Researcher: The target is bL9, a protein of the bacterial large ribosomal subunit, here from the Terrabacteria group. Its sequence, possibly a single domain, is: MRVILLKDVPGTGSAGEMLEVKEGHARNYLIPRGLAMPASEGAVRSLVNQKRAVERRAERVRLEAEELIERLKGLVLEIRGRAGEGGRLFGSVTSQQVADALAKRGFAISRKQVELDEPIRIEGFYHVPIRVAPGRVVNVDLNVVGTK

The starting design is an 80-residue minibinder: GPEGEEEEEMMIEMAIIYIFFQIFKKLLKKKFEKRIEEVGEDEEEKEELEKDLEWYLDELDEVEEEELEEIREYARENAQ

Structure prediction before any mutation:
């Protein structure tokens, strides 16, 4: 009898394995204890469907990341902050403020995607890394303008 | 009856979806843990791998929820 293991079963197999086992072992031990389920044609089809769903999501994420990178290229953000002598800000520019500035420009970028090593404390021009997907980071130009 | 059978089939399908994603995430974690061990002393590369893993796990959680929600939506439509 073919079954799909729902959990690791020492001596039998690992969760997710499709195995041939004795019918009595499946019906009297594995299935009643929630350790396995019958590997029916419908169960196999459902597993294939879930693999396809993951593959579709991965392709969509890849395409969306490519589009986002192109839209972010050449973008210049401006953030104003009160500053004193030497252009030193009284506060700082954080990842959240960069995310908020991006949101105002129509980009749904979270604070976690803005990879500032430390808050910006001096006016000037910066390159801010934005993580759009695994292995895909793009720099956005940021002009921090000190005001009185 | 037919109503009980259809409900049981939906619950089985939801269980299969849950199990698939639990297994897939477990395998993905093992692969990343092995890569992180292979990197050794490069803390910067380890941090990047950890961020990548977190991103992938979050994506898988979203796919799982989408698939489960499709089943729930079907159930609501057929309950009327």
């Amino acid at each position: 009898m073919r079954v799909i293991l729902l959990k690791d079963v020492p001596g039998t197999g690992s969760a997710g394995e499709m195995l041939e086992v004795k019918e009595g072992h499946a019906r009297n031990y594995l299935i009643p204890r929630g350790l396995a389920m019958p590997a029916s044609e419908g169960a196999v089809r459902s597993l294939v469907n879930q693999k396809r769903a993951v593959e579709r999501r991965a392709e969509r994420v890849r395409l969306e990341a490519e589009e986002l990178i192109e839209r972010l290229k050449g973008l210049v953000l401006e953030i104003r902050g009160r500053a004193g002598e030497g252009g030193r800000l009284f506060g700082s520019v954080t990842s959240q403020q960069v995310a908020d500035a991006l949101a105002k420009r129509g980009f749904a970028i979270s604070r976690k995607q803005v990879e500032l090593d430390e808050p910006i404390r001096i006016e000037g021009f910066y390159h801010v890394p934005i993580r759009v997907a695994p292995g895909r980071v793009v720099n956005v130009d940021l002009n921090v303008v000190g005001t009185k | 009856g037919p109503e009980g059978e259809e409900e049981e089939e939906m619950m089985i399908e939801m269980a299969i979806i849950y199990i698939f994603f639990q297994i897939f995430k477990k395998l993905l974690k093992k692969k990343f843990e092995k890569r992180i061990e292979e990197v050794g002393e490069d803390e910067e590369e380890k941090e990047e791998l950890e961020k990548d893993l977190e991103w992938y796990l979050d994506e898988l959680d979203e796919v799982e929820e989408e698939e489960l929600e499709e089943i729930r939506e079907y159930a609501r439509e057929n309950a009327q």

Where does it sit?

Modeller: Every structure and effect here is predicted, with no binding measurements involved. The binder's first helix lies on a largely nonpolar target surface that includes Leu6, Met37, Leu47 and Val54. Its second, acidic helix runs past the target's Arg57, Lys112, Arg131 and Pro134.

Researcher: Binder Ile12, in the first helix, has no lasting contact with the target. How does I12D affect recognition?

Modeller: Predicted recognition looks essentially the same, so Ile12 stays. Asp12 also makes no lasting contact, which probably explains why a charge is tolerated. Contacts appear elsewhere, including binder Trp55 against target Arg131, without evident benefit.

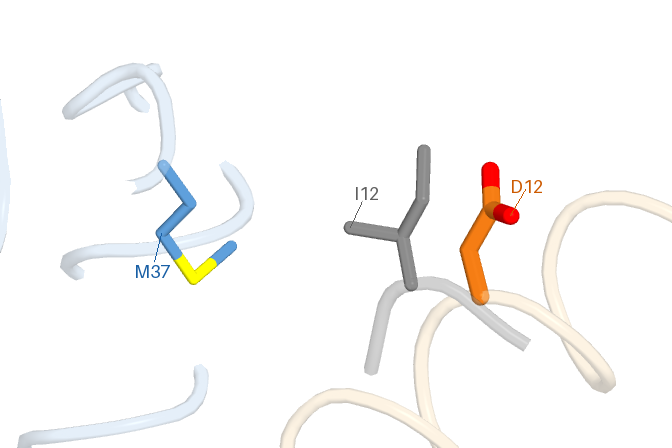
I12D near target Met37, with the old side chain gray, the new one orange and target residues blue. Throughout, dashed lines are the polar contacts of just the one model drawn; the discussion ignores those that don't recur across predictions.

Researcher: Binder Ile17 leans on target Gln50, while binder Glu67, in the second helix, hydrogen-bonds to that glutamine and touches target Ala53. Is I17Q with E67M better, worse or a tie?

Modeller: Far worse in the prediction, and both are dropped. The variant cannot be placed reliably, so its contacts are unknown. Changing the partners of target Gln50 on both helices may undo the fit around it.

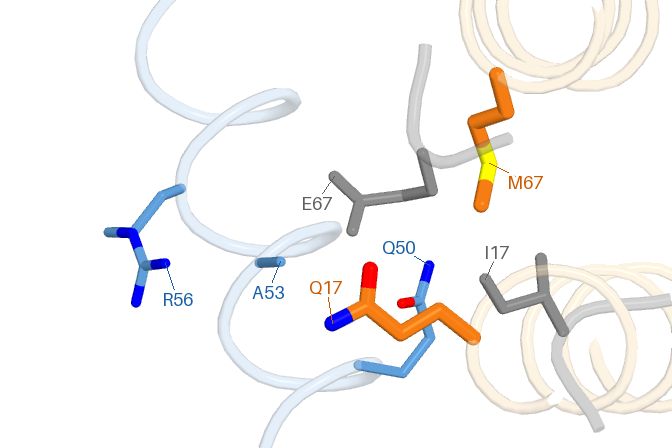
I17Q and E67M with target Gln50, Ala53 and Arg56.

Researcher: Binder Ile16 touches target Met37, Ala43 and Leu47, and binder Phe20 meets target Leu47, Gln50 and Lys51. Is binding lost with I16S and F20M?

Modeller: Yes, predicted binding declines sharply, and the pair is set aside. No dependable arrangement emerges. Trading a rigid ring for flexible methionine could loosen the first helix's packing, though the serine's effect cannot be separated out.

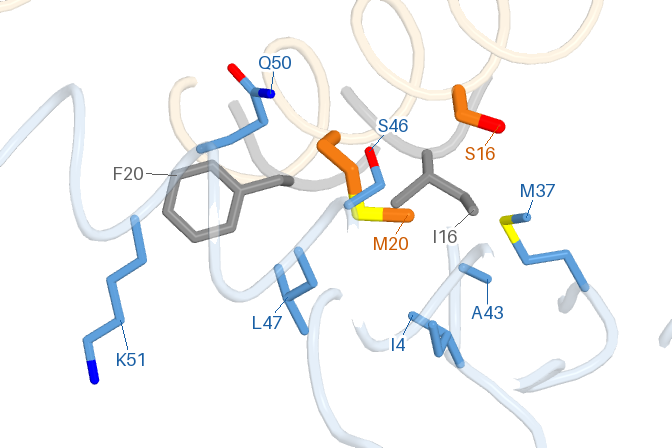
I16S and F20M with target residues including Met37, Ala43, Leu47 and Gln50.

Researcher: Does I17Q with Y56F improve recognition? Binder Ile17 contacts target Gln50, and binder Tyr56, in the second helix, rests on target Pro134.

Modeller: No, modelled recognition worsens greatly, so neither is kept. The binder's position becomes uncertain. I17Q has now appeared in two poor variants, which suggests that a nonpolar side chain matters at 17 without proving it.

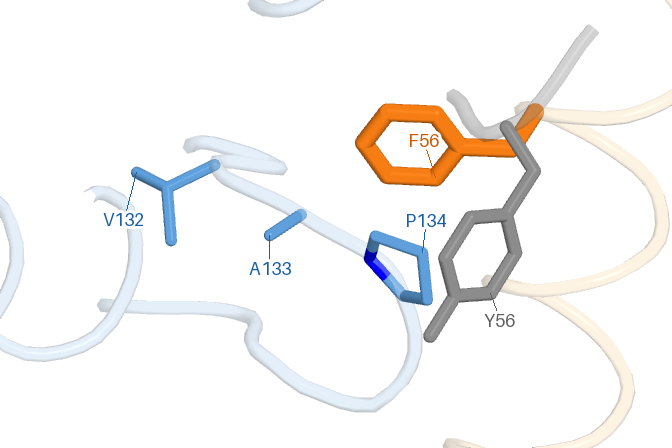
Y56F beside target Val132, Ala133 and Pro134.

Researcher: Back at binder Ile12, which has no regular partner on the target, does I12L improve complementarity?

Modeller: No, computed binding is about unchanged, and the start remains the best design so far. Leucine does not engage the target either, so moving the side chain's branch point probably matters little.

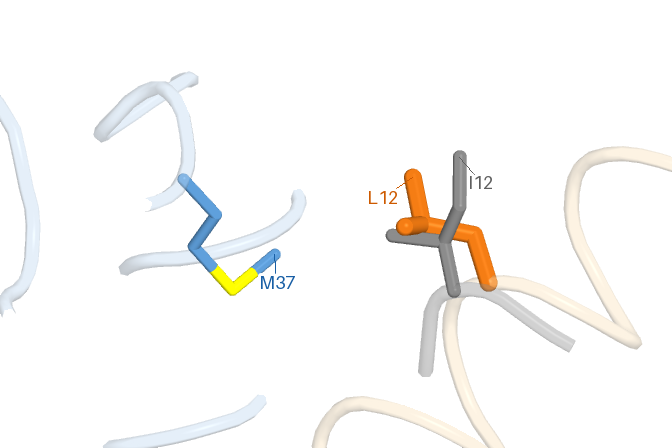
I12L near target Met37.

Researcher: Binder Phe20 lies against target Leu47, Gln50 and Lys51, and binder Glu62 forms a salt bridge with target Arg57. Suppose F20Q and E62Q were present. Would this be a poorer binder?

Modeller: Yes, a much poorer one is predicted, and both are discarded. There is no trustworthy complex to inspect. Amides replace both a hydrophobic ring and a negative charge, and either loss could contribute.

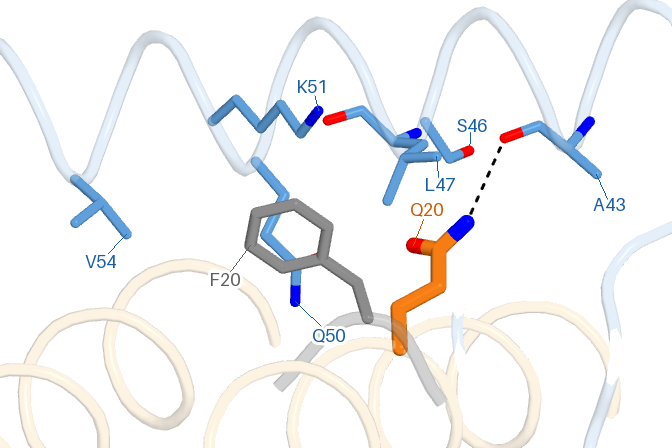
F20Q among target residues including Leu47, Gln50 and Lys51.

Researcher: Binder Ile23, in the first helix, touches Ala15 in a target loop. Can you help me understand the effect of I23L?

Modeller: Recognition is expected to stay much the same, so Ile23 remains. The leucine rests against target Leu6 instead, apparently exchanging one small hydrophobic contact for another.

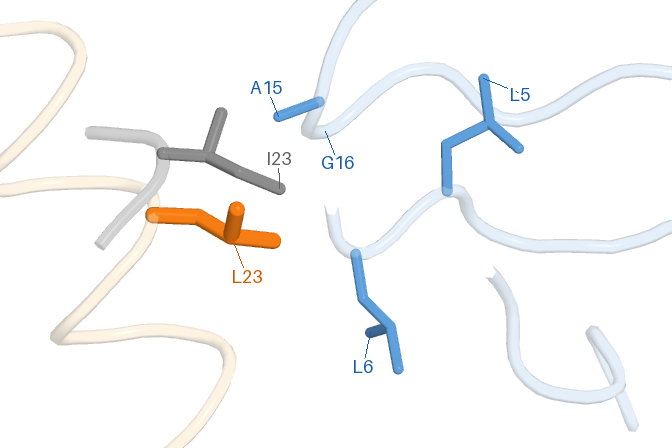
I23L with target Leu5, Leu6, Ala15 and Gly16.

Researcher: Binder Phe21 sits against target Gln50 and Val54, and binder Ile23 against target Ala15. How would you tag F21Q with I23L: better, worse or tie?

Modeller: Worse, by a large predicted margin, and it is not carried forward. The binder finds no convincing placement. Since I23L alone is neutral, F21Q is the likely cause, perhaps because glutamine cannot cover target Val54 as a phenyl ring does.

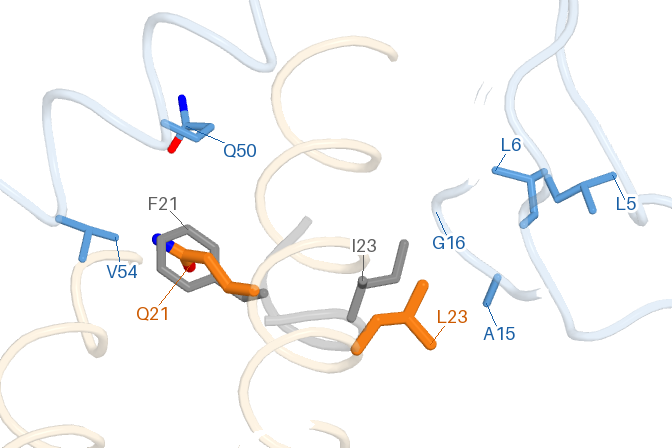
F21Q and I23L laid onto the earlier design's pose, with target Leu6, Ala15, Gln50 and Val54.

Researcher: In the second helix, binder Glu48 forms a salt bridge with target Arg131 but lies near target Glu115, another acid. Binder Glu67 meets target Gln50 and Ala53. Do E48D and E67D cost binding?

Modeller: Yes, modelled binding falls steeply, so both are left out. The new contacts cannot be read with confidence. Aspartate keeps the charge but is one carbon shorter, so lost reach or its weaker preference for helices may be responsible.

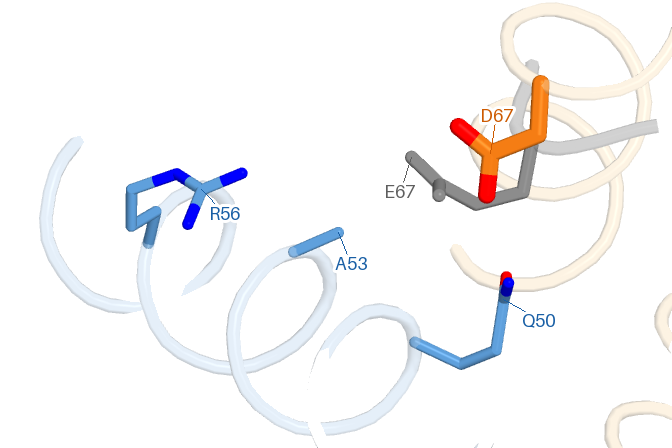
E67D with target Gln50, Ala53 and Arg56.

Researcher: Binder Tyr56 lies on Pro134 in a target loop. Does Y56E confer improved recognition?

Modeller: Yes, predicted recognition improves greatly, making this the best design so far. Glu56 still touches target Pro134. Binder Phe20 leaves target Gln50 and gains Ile4, Met37 and Ser46, while binder Ile16 loses target Leu47 and binder Glu62 loses its salt bridge to target Arg57. Extra negative charge may suit this basic region, or the reseated ring may help, but the local contact alone does not explain the gain.

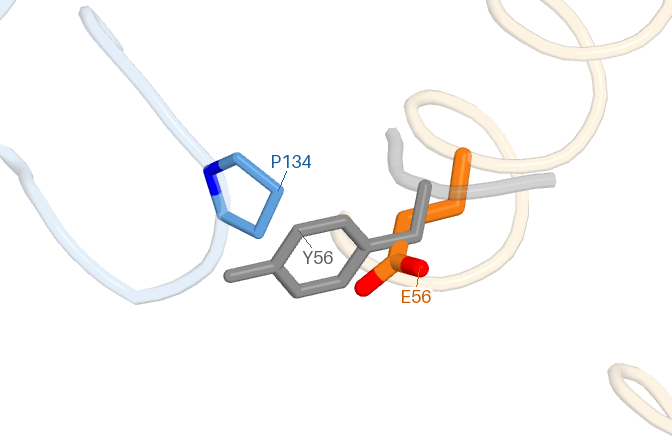
Y56E beside target Pro134.

Researcher: In that design, binder Ile16 touches target Met37, and binder Glu48 still pairs with target Arg131 near Glu115. Do I16D and E48S improve complementarity?

Modeller: Yes, computed binding improves, and both join Y56E in the best design so far. Asp16 only grazes target Met37 and Ala43, while Ser48 hydrogen-bonds to target Arg131. Serine plausibly keeps hold of the arginine while easing repulsion from target Glu115, but neither substitution can be credited alone.

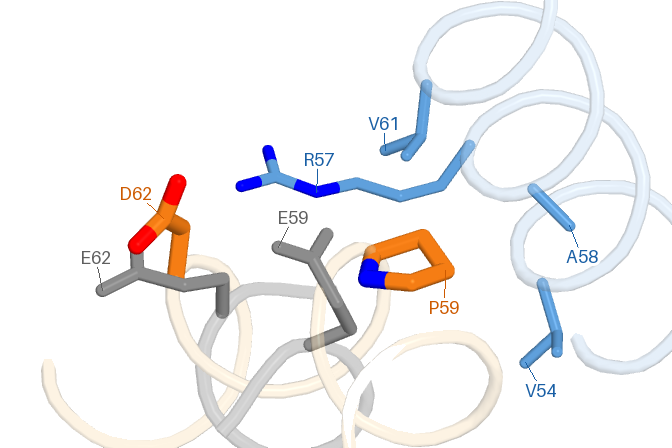
E59P and E62D.Researcher: One variant comes just before that pair in order, and is made from the design carrying only Y56E. There, binder Glu59 forms a salt bridge with target Arg57, which binder Glu62 also touches. Would E59P with E62D make a poorer binder?

Modeller: Yes, far poorer than that design by prediction, so neither is kept. Its placement is unresolved. Proline removes a charge and probably distorts the second helix, though aspartate may contribute. The design carried forward has Y56E, I16D and E48S.

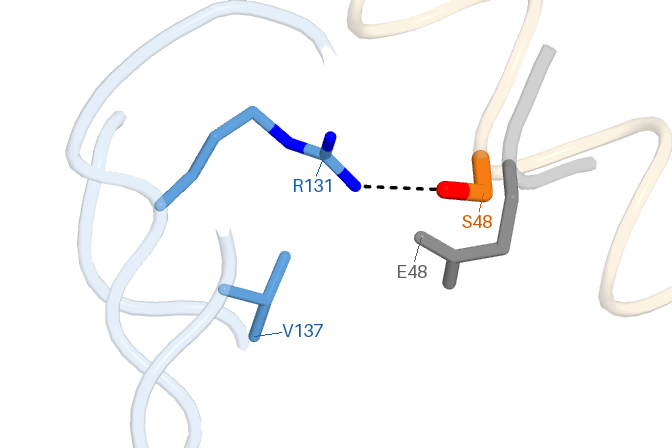
E48S with target Arg131 and Val137.

Researcher: Binder Glu77, near the end of the second helix, makes no persistent target contact. What does E77R do to recognition?

Modeller: It looks essentially the same in the prediction, and Glu77 stays. Arg77 finds no partner either, so the charge reversal is probably too remote to matter.

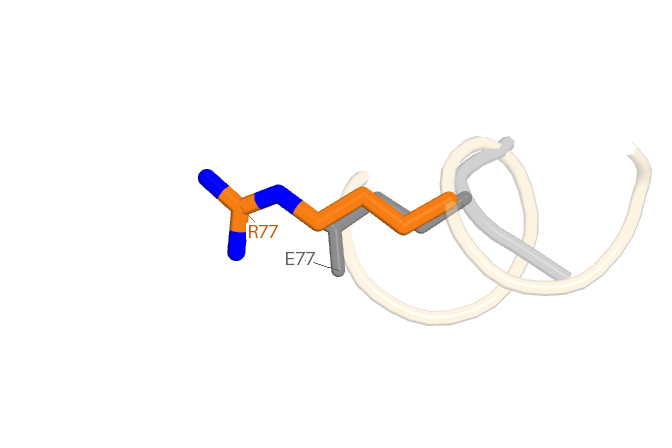
E77R, with no target residue close enough to draw.

Researcher: Binder Phe20 now nestles among target Ile4, Met37, Ser46 and Leu47, and binder Ser48 hydrogen-bonds to target Arg131. Is F20W with S48W better, worse or a tie?

Modeller: Worse, as modelled, so neither is adopted. Trp20 adds target Ala43 and Gln50 and a hydrogen bond to Ser46, while Trp48 lies against target Glu115 and Arg131. However, binder Glu54 loses its salt bridge to target Lys112, and binder Lys51 and Glu59 lose packing against target arginines. The bulky rings may displace the second helix.

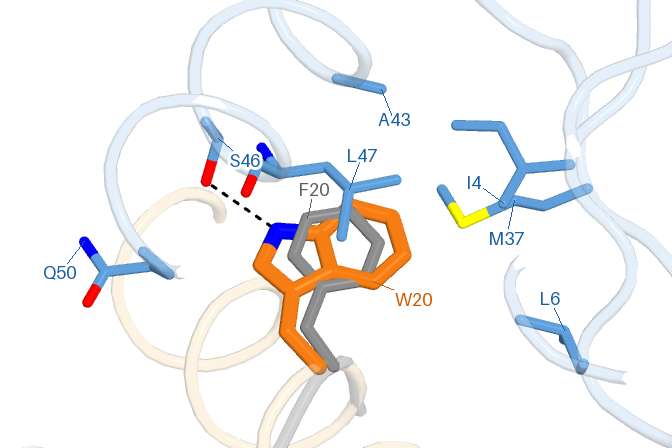
F20W among target residues including Ile4, Met37, Ser46 and Leu47.

Researcher: Binder Glu59 and Glu62 both touch target Arg57, with Glu59 forming a salt bridge. Is binding lost with E59A and E62K?

Modeller: Yes, predicted binding declines, and the glutamates stay. Ala59 scarcely reaches the arginine, and Lys62 sets a positive charge against it. Replacing attraction with repulsion is the likely cost.

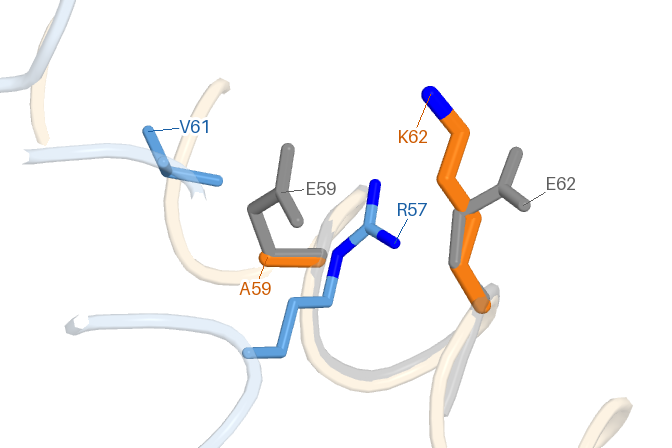
E59A and E62K with target Arg57 and Val61.

Researcher: Binder Lys51 forms a salt bridge with target Glu115 and touches Arg131. Binder Trp55 covers target Gln113 and the stretch from Arg131 to Pro134. Do K51R and W55F improve recognition?

Modeller: No, computed recognition is largely unaffected, and neither is taken up. Phe55 keeps the tryptophan's partners and adds target Val61, while Arg51 keeps the packing without the salt bridge. Binder Ser48 and Glu54 lose their polar links, and binder Glu59 its packing against target Arg57. Gains and losses may roughly cancel.

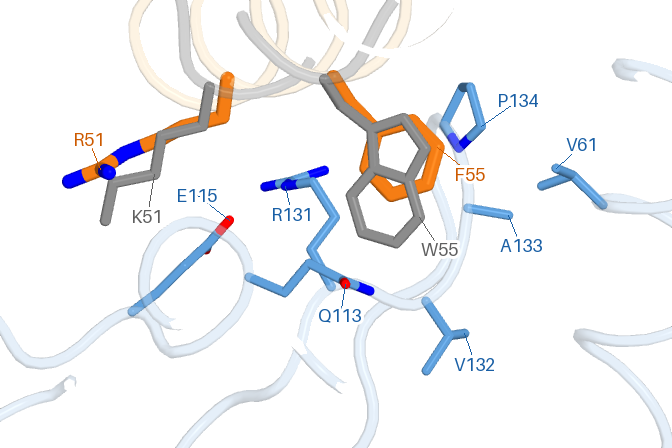
K51R and W55F with target residues including Val61, Glu115, Arg131 and Pro134.

Researcher: Binder Ile23 now contacts target Leu6, Ala15 and Gly16, and binder Glu54 pairs with target Lys112. Does I23L with E54D give a more complementary interface?

Modeller: No, binding is predicted to be about unchanged, so the best design so far stands. Leu23 keeps the same partners, and binder Ile19 gains target Leu6. Asp54 loses the salt bridge, probably because it is shorter, which suggests that this link is dispensable.

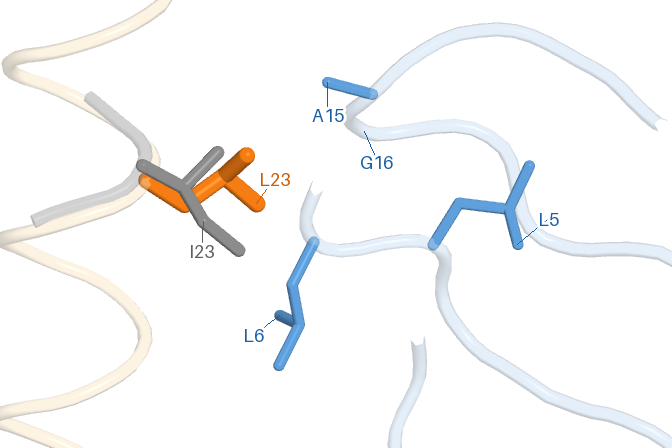
I23L beside target Leu5, Leu6, Ala15 and Gly16.

Researcher: Binder Glu67 rests against target Gln50 and Ala53. With E67Q present, would the binder be poorer?

Modeller: No, it is expected to be about as good as before, and Glu67 stays. Gln67 keeps both partners and hydrogen-bonds to target Gln50, while binder Ile23 loses target Ala15. Side-chain length and polarity may matter more than charge at 67.

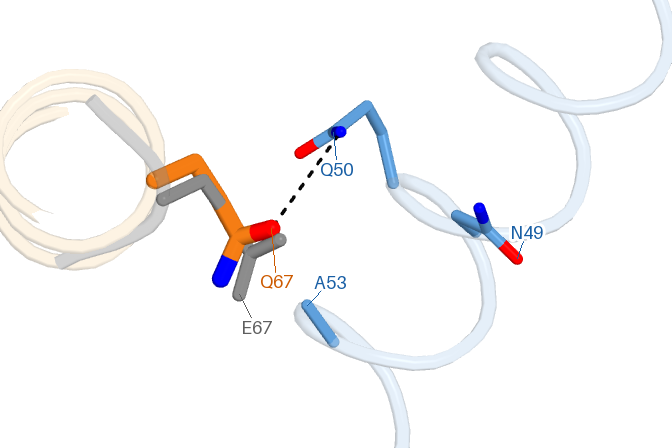
E67Q with target Asn49, Gln50 and Ala53.

Researcher: Which design is best overall?

Modeller: The one carrying I16D, E48S and Y56E. It is predicted to bind far better than the start, with a confidently modelled interface. Its sequence is: GPEGEEEEEMMIEMADIYIFFQIFKKLLKKKFEKRIEEVGEDEEEKESLEKDLEWELDELDEVEEEELEEIREYARENAQ

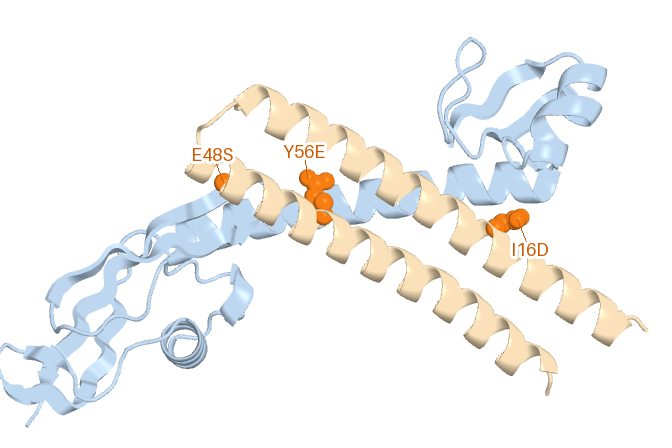
The final complex, with the target pale blue, the binder pale orange and the I16D, E48S and Y56E side chains as orange spheres.

Researcher: What does this target want from a binder?

Modeller: On the first helix, the predictions favor nonpolar side chains: binder Phe20 against target Ile4, Met37 and Leu47, binder Ile17, Phe21 and Phe24 around target Gln50 and Val54, and isoleucine or leucine at 23.

On the second, they favor glutamate at 56, the only gain traced to a single substitution, and an aromatic ring at 55. Acids suit the basic residues, with binder Asp52 facing target Arg131 and binder Glu59, Glu62 and Glu66 around target Arg57. Binder Ser48 is favored together with Asp16, and position 67 accepts glutamate or glutamine.

They argue against glutamine at binder positions 17, 20 or 21, tryptophans at 20 and 48, aspartates at 48 and 67, proline within the second helix and positive charge beside target Arg57, although all these warnings come from paired substitutions.